# Side-chain swaps in a nanobody against a sterol-binding protein

The target is a sterol-binding protein from Micromonospora.

Target sequence: MSSTVDEHLRRLGSGRRSDLPETTAGTVRLDARDGAQTEHWYLTIADQHIQVSRSVDDADLVVRAERQVFDRIAGGQLHLAAALLRNELTVRGDMRLLMMLRRVFPGPPDARHPRQAAAARGGRP

Starting nanobody, numbered sequentially along the chain: QLQLVESGGGLVQAGGSMRLSCAASRNSDIATIGWHRQAPGKQRELVAKIYSGGTFYADSVKGRFTISRDNTKNTVYLQMNSLKVEDTAVYYCAAILRLEAGRYWGQGTQVTVSS

A model of the two together, with the target as the first chain:
């Protein structure tokens, strides 16, 4: 069965995204733990496009969490910044790409003020 | 379809310098190109990249490493100065193409920094 995160990521690849800066470019790998197994999604970002694949290659930014955390974020039930603040996500690499992830994963309708999204351990090292 | 060939690795004493090269089979379609490294027992990590938004350097190498590009030779360089034992790793050239899925990797080149 497809999960909410699978459905959301599939939709990301459907054309040019004018909401992305033209200068945003790089790769993001999402590592979702589900029991003893880990699933991977690989986002390639260039020219205001996001291409999604299942590669396990290293990426400019790597984000790890339990599968259900990703499902809640993709479903709009959990703000990505809130998950970072609660240490439900771990991140490493090029943190400038994290701003792109926030644009493609909207939070709940009553989500926290946008300024709070920059906080937490996901900031620049 | 894109081929990346690294060269320039080897053994160097701490405090020394080394320059890595990555020759690309073409340059007009590349959205980003740069370097990742993997030290023994560690995860591979981004070191530096060049793209239309500028350059990126990992905090661990800022001020010591410089990435540059020679468009006439389709070659990207990583100048590594003030090398430390902690810089010992296999260094991989990596690129993504515009409007094509996936990432391309070179085969890697070993850099060993001895104390």
């Amino acid at each position: 069965m497809s999960s909410t995160v699978d459905e959301h990521l599939r939709r990301l690849g459907s054309g040019r995204r004018s909401d992305l800066p033209e200068t945003t470019a790089g790769t993001v790998r999402l590592d979702a733990r589900d029991g003893a197994q880990t699933e991977h999604w690989y986002l390639t970002i260039a020219d205001q496009h996001i291409q999604v694949s299942r590669s396990v290659d290293d990426a400019d930014l790597v984000v790890r969490a339990e599968r259900q955390v990703f499902d809640r974020i993709a479903g709009g039930q959990l703000h990505l910044a809130a998950a970072l603040l609660r240490n439900e996500l771990t991140v490493r690499g090029d943190m400038r790409l994290l701003m792109m992830l926030r644009r493609v994963f909207p939070g709940p309708p009553d989500a926290r003020h946008p300024r709070q999204a920059a906080a937490a351990r996901g900031g620049r090292p | 379809q894109l081929q990346l060939v690294e060269s320039g690795g080897g053994l160097v004493q701490a405090g020394g310098s080394m320059r890595l090269s990555c020759a690309a089979s073409r340059n007009s379609d590349i959205a980003t190109i740069g370097w990742h490294r993997q030290a023994p027992g560690k995860q591979r990590e981004l070191v530096a990249k060049i793209y239309s938004g500028g350059t990126f350097y990992a905090d661990s190498v800022k001020g010591r490493f410089t990435i540059s590009r020679d468009n006439t030779k389709n070659t990207v360089y990583l100048q590594m100065n003030s090398l430390k034992v902690e810089d010992t790793a296999v260094y991989y050239c990596a690129a993504i193409l515009r409007l094509e899925a996936g990432r391309y990797w070179g085969q890697g080149t070993q850099v060993t920094v001895s104390s």

All structures, and all verdicts on whether a swap helps, harms or spares binding, are computed rather than measured.

## K49H, E100H, A101S

Problem: The binder's K49 forms salt bridges with target D60 and D94 and a hydrogen bond to the A25 backbone. Binder E100 grazes target Q51, which A101 meets through packing and a backbone hydrogen bond. What do these swaps do?

Solution: The design is predicted to bind more weakly, so the starting nanobody remains the working design. No reliable pose emerges, but histidine, shorter than lysine and mostly neutral, probably cannot bridge both aspartates.

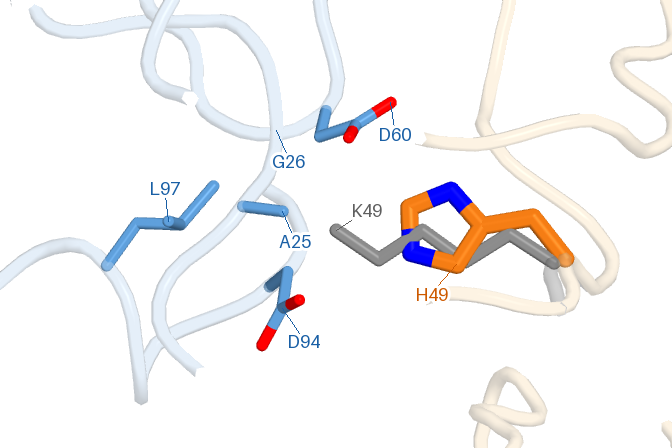
K49H near target A25, D60 and D94, with the old side chain gray, the new one orange and target residues blue. Throughout, dashed lines are the polar contacts of just the one model drawn; the text follows the consensus of the predictions, so the two can differ.

## K49H, Y51E, L99Y

Problem: Besides K49, this design changes binder Y51, hydrogen-bonded to target R96, and binder L99, which rests on target H49 and bonds to target Q51 through its backbone. How does it fare?

Solution: By the model, it is far less likely to bind, and it is dropped. Its contacts are uncertain. Glutamate could pair with R96, but perhaps cannot make up for the lost ring and lysine.

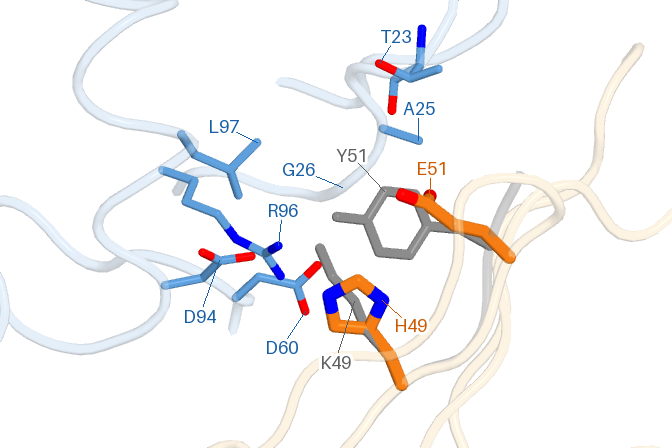
K49H and Y51E beside target D60, D94 and R96.

## A31S, Y51F, F56K

Problem: Binder A31 brushes target A46, Y51 bonds to target R96, and F56 lies against target D94 and R96. What follows from replacing them?

Solution: Predicted binding is much weaker, and the working design stands. There is no dependable pose, though phenylalanine lacks the tyrosine hydroxyl, and lysine may repel R96.

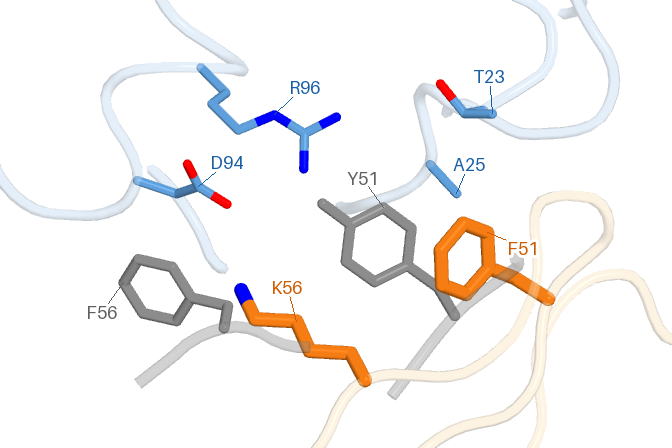
Y51F and F56K with target D94 and R96.

## F56K, I96L, R98Q

Problem: F56K now accompanies two CDR3 swaps. Binder I96 sits against target G26, T27 and T44, while R98 forms a salt bridge with target D47. What is the effect?

Solution: The model makes binding far less likely, and the swaps are discarded. The pose is unresolved, but losing both an aromatic contact and a charge pair could be responsible.

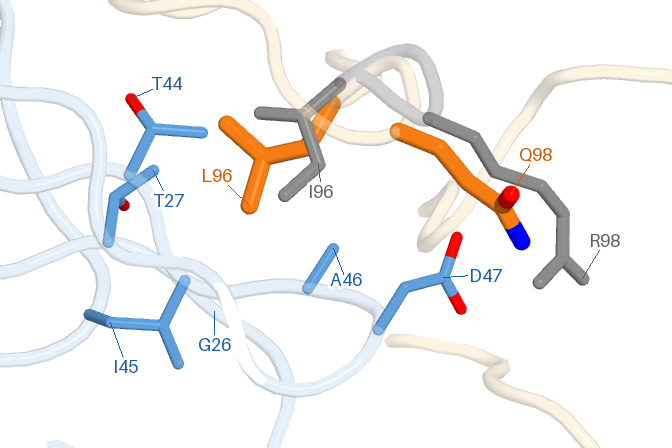
I96L and R98Q near target G26, T44 and D47.

## S52I, F56K, I96D

Problem: Binder S52 skims target E22 and T23, F56 covers target D94 and R96, and I96 fills the patch around target G26. How does this combination do?

Solution: It is predicted to bind more weakly and is set aside. With no trustworthy pose, one guess is that aspartate at 96 brings charge to a spot suited to neutral packing.

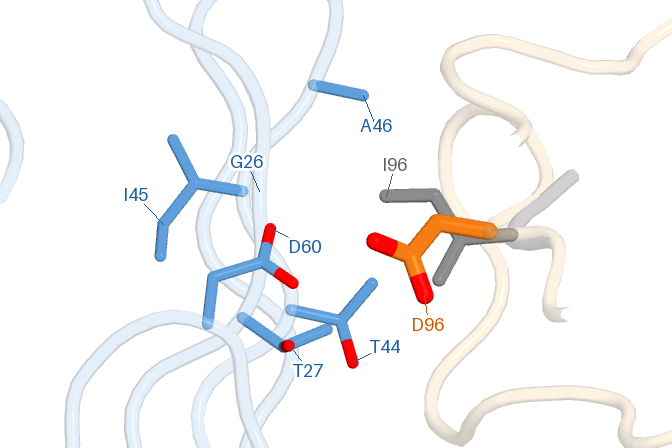
I96D among target G26, T27 and T44.

## T55Y, F56Y, L99I

Problem: Binder T55 lightly touches target R96, next to the F56 ring, and L99 leans on target H49. What do two tyrosines and an isoleucine bring?

Solution: Binding is less likely, by the model, so nothing is kept. New contacts cannot be assigned. Neighbouring rings might crowd CDR2, or the branching of isoleucine might disturb CDR3.

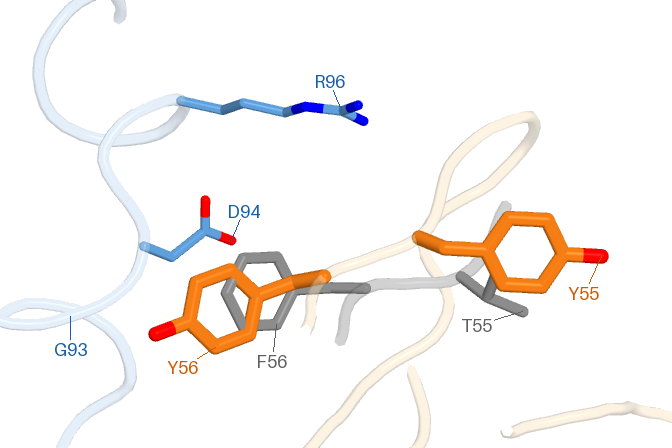
F56Y and T55Y beside target G93, D94 and R96.

## T32A, S52P, I96L

Problem: Binder T32 rests on target A25, S52 grazes target E22 and T23, and I96 contacts target G26, T27 and T44. Where do these swaps lead?

Solution: Predicted binding is about the same, and the working design is retained. Binder A32 only brushes A25, P52 has no steady contact, and L96 meets target A25, G26 and T44. Binder R103 stops packing against T27. Leucine may cover what alanine gives up.

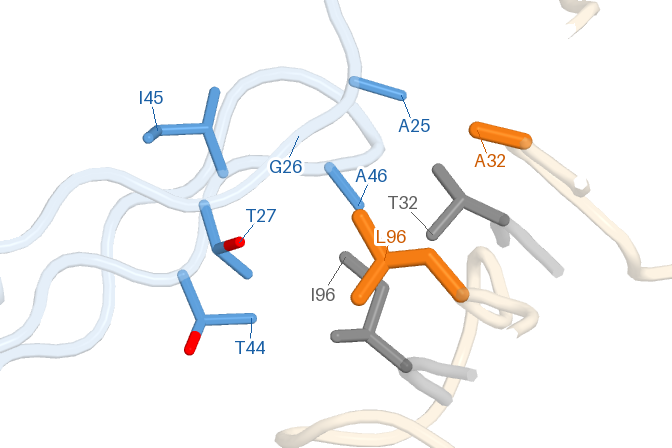
I96L and T32A with target A25, G26 and T44.

## T32G, Y51R, R103K

Problem: Binder T32 contacts target A25, and Y51 bonds to target R96. Binder R103 hydrogen-bonds to target T27, lies against Y42 and pairs with D60. What happens when all three change?

Solution: Much weaker binding is predicted, and the design is dropped. No clear pose results. Arginine at 51 may repel R96, while lysine may not reproduce the reach and hydrogen bonding of R103.

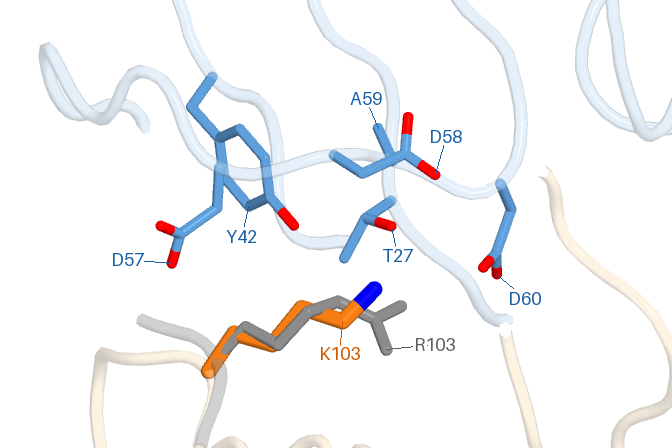
R103K near target T27, Y42 and D60.

## F56N, R98Y, L99A

Problem: These swaps replace the binder's ring beside target D94 and R96, its charge at target D47 and its leucine against target H49. What is the result?

Solution: This design is far less likely to bind, by the model, and is not kept. Its placement is uncertain, but smaller residues at 56 and 99 plausibly sacrifice packing.

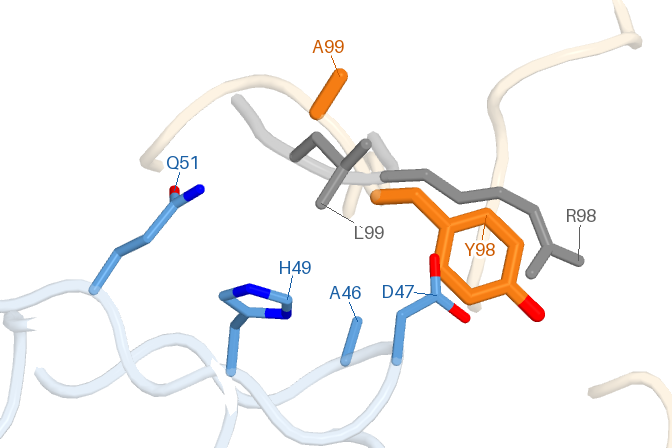
R98Y and L99A beside target D47, H49 and Q51.

## A101V, G102N, R103S

Problem: Binder A101 contacts target Q51, G102 grazes target T44, and R103 spans target T27, Y42 and D60. How does rewriting this stretch affect binding?

Solution: The prediction is much weaker binding, leaving the working design in place. No pose is dependable, though serine is probably too short to reach the partners of R103.

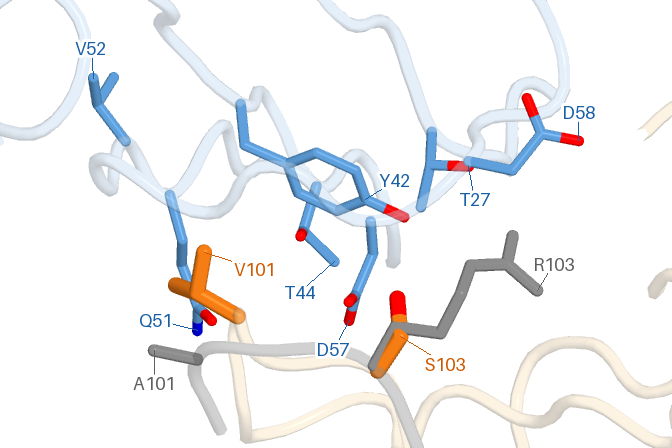
R103S and A101V with target T27, Y42 and Q51.

## Y51Q, E100N, R103M

Problem: Binder Y51 bonds to target R96, E100 brushes the target's Q51, and R103 pairs with target D60. What do neutral replacements do?

Solution: By the model, they make binding far less likely, and none is adopted. The contacts are unresolved. Methionine keeps length without charge, so the missing salt bridge may contribute.

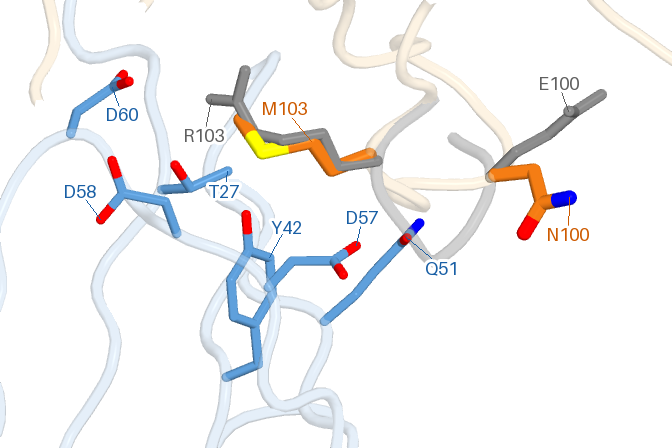
R103M and E100N near target T27, Q51 and D60.

## T32V, K49I, A101Y

Problem: Binder T32 touches target A25, K49 bridges target D60 and D94, and A101 sits against target Q51. How do more hydrophobic or bulkier residues fare?

Solution: The design is predicted to bind much more weakly and is discarded. It has no reliable pose. Isoleucine may leave the aspartates without a countercharge, and tyrosine may not fit at 101.

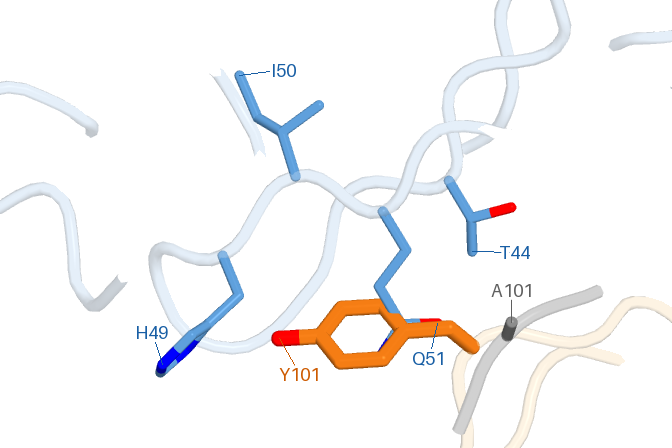
A101Y beside target T44, H49 and Q51.

## K49W, Y51M, L99G

Problem: Binder K49 faces target D60 and D94, Y51 meets target R96, and L99 rests on target H49. What comes of these swaps?

Solution: Binding becomes less likely, by the model, and the working design stays. The structure is uncertain, but tryptophan cannot form salt bridges, and glycine may loosen CDR3.

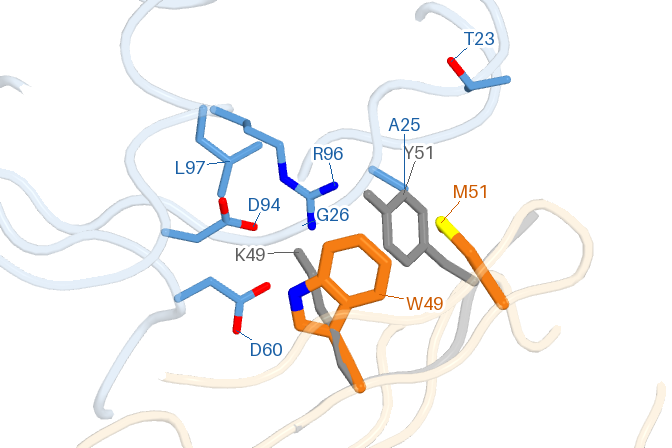
K49W and Y51M with target D60, D94 and R96.

## K49M, F56K, A101T

Problem: A lysine leaves binder position 49, between target D60 and D94, and appears at 56, beside target D94 and R96. A101, against target Q51, becomes threonine. What does this rearrangement do?

Solution: Predicted binding is far weaker, so it is rejected. No convincing pose appears. The charge probably needs to sit between the aspartates, away from R96.

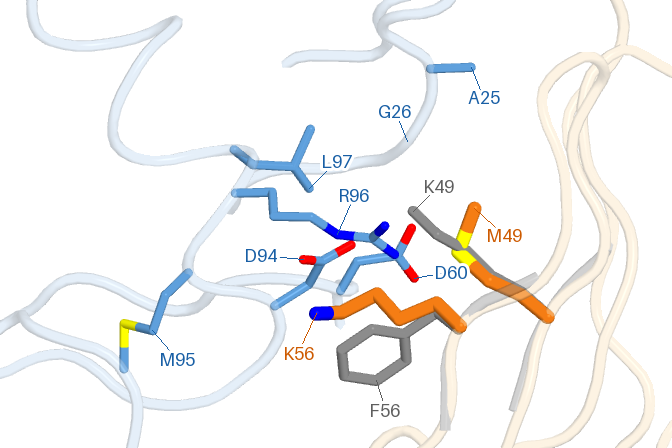
K49M and F56K near target D60, D94 and R96.

## S52Q, I96N, G102N

Problem: Binder S52 skims target E22 and T23, I96 lies against target G26, T27 and T44, and G102 grazes T44. What do three amides do?

Solution: The design is predicted to bind much more tightly and becomes the working design. Binder Q52 rests on T23, N96 keeps contact with T44, and N102 has no steady partner. Binder A101 trades packing against target Q51 for a backbone hydrogen bond to T44. That bond and the longer reach of glutamine may help, though no swap is tested alone.

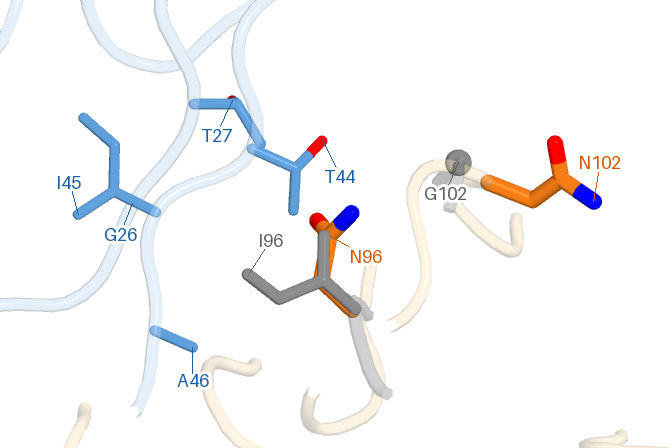
I96N and G102N beside target G26, T27 and T44.

## Y51F, F56K, A101V

Problem: Binder Y51 now lies against target A25, F56 against target G93 and D94, and A101 bonds through its backbone to target T44. How do these swaps play out?

Solution: The model finds binding far less likely, and they are dropped. The pose is unclear. F56K again accompanies a loss, suggesting that this surface prefers a ring.

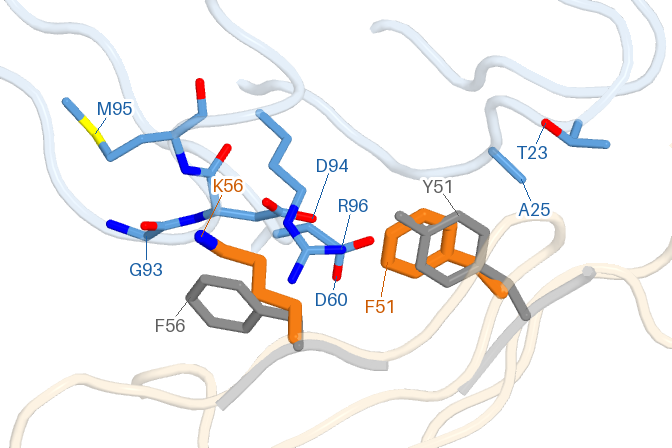
Y51F and F56K with target A25, G93 and D94.

## F56Y, N96V, N102S

Problem: Binder F56 covers target G93 and D94, N96 touches target T44, and N102 has no steady contact. What changes with these swaps?

Solution: Tighter binding is predicted, making this the working design. Binder Y56 keeps the packing and adds a hydrogen bond to the G93 backbone, V96 meets target G26 and T44, and S102 brushes T44. The hydroxyl and the compact valine plausibly both help.

Elsewhere, binder Q43 bonds to target R64, K49 settles against D94, and Y51 against target R96. K49 and Y51 lose their contacts with target A25, and binder R98 loses its salt bridge to target D47.

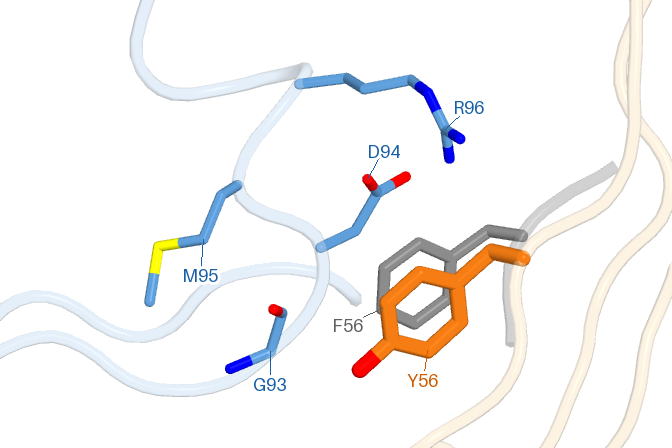
F56Y near target G93, D94 and R96.

## T32V, V96I, L97T

Problem: Binder T32 rests on target A25, V96 on target G26 and T44, and the binder's L97 grazes target A46. What do these swaps yield?

Solution: The design is far less likely to bind, by the model, and is not adopted. Binder V32 and T97 keep the old contacts, while I96 adds target T27. Binder K49 regains its bond to the A25 backbone, but Q43 loses its bond to target R64 and Y51 its packing against target R96. These modest shifts do not explain so large a drop.

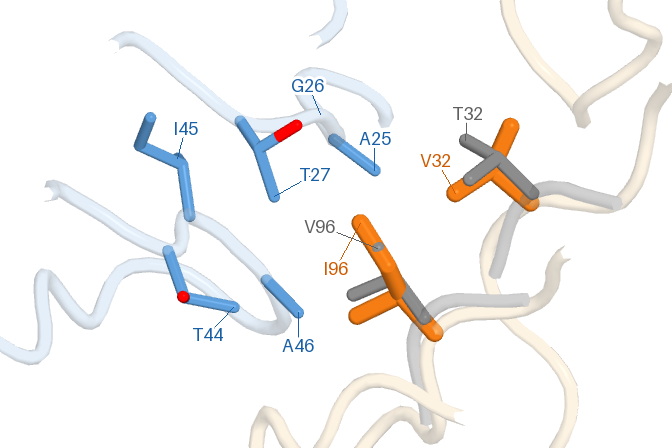
V96I and T32V with target A25, G26, T27 and T44.

## S52Q, F56Y, I96V and G102S together

The best design carries these four swaps and is predicted to bind much more tightly than the starting nanobody. Confidence in its modelled interface is moderate.

Final sequence: QLQLVESGGGLVQAGGSMRLSCAASRNSDIATIGWHRQAPGKQRELVAKIYQGGTYYADSVKGRFTISRDNTKNTVYLQMNSLKVEDTAVYYCAAVLRLEASRYWGQGTQVTVSS

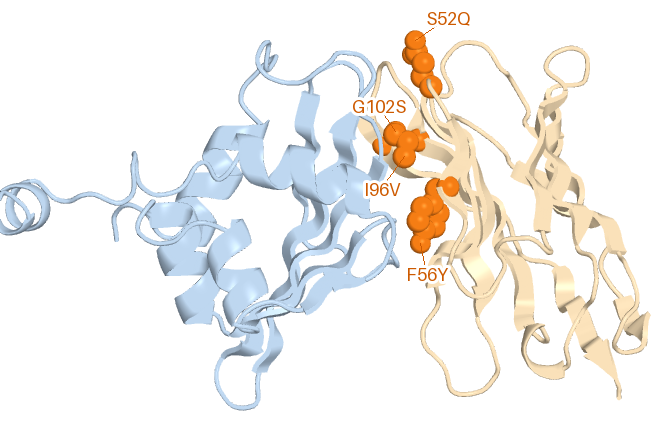
The whole complex, with the target pale blue, the binder pale orange and side chains that differ from the start as orange spheres.

## What this target wants

Because swaps always come in groups, preferences at single positions are inferences.

In CDR2, the predictions favor lysine at 49 to pair with target D60 and D94, and tyrosine at 51 against target R96. They also favor glutamine at 52, reaching target T23, and tyrosine at 56, which packs while bonding to the target's G93 backbone.

In CDR3, they favor a compact neutral residue at 96 against target G26 and T44, alanine at 101, and arginines at 98 and 103, which end up against target D47 and T27. Binder T32 covers target A25. The unchanged framework also carries the interface: binder H36, R44, E45, L46 and W105 meet the acidic target loop from D57 to D60, and Q43 bonds to target R64.

The predictions disfavor every design that replaces binder K49, Y51, R98, L99, A101 or R103, and every one that puts lysine at 56.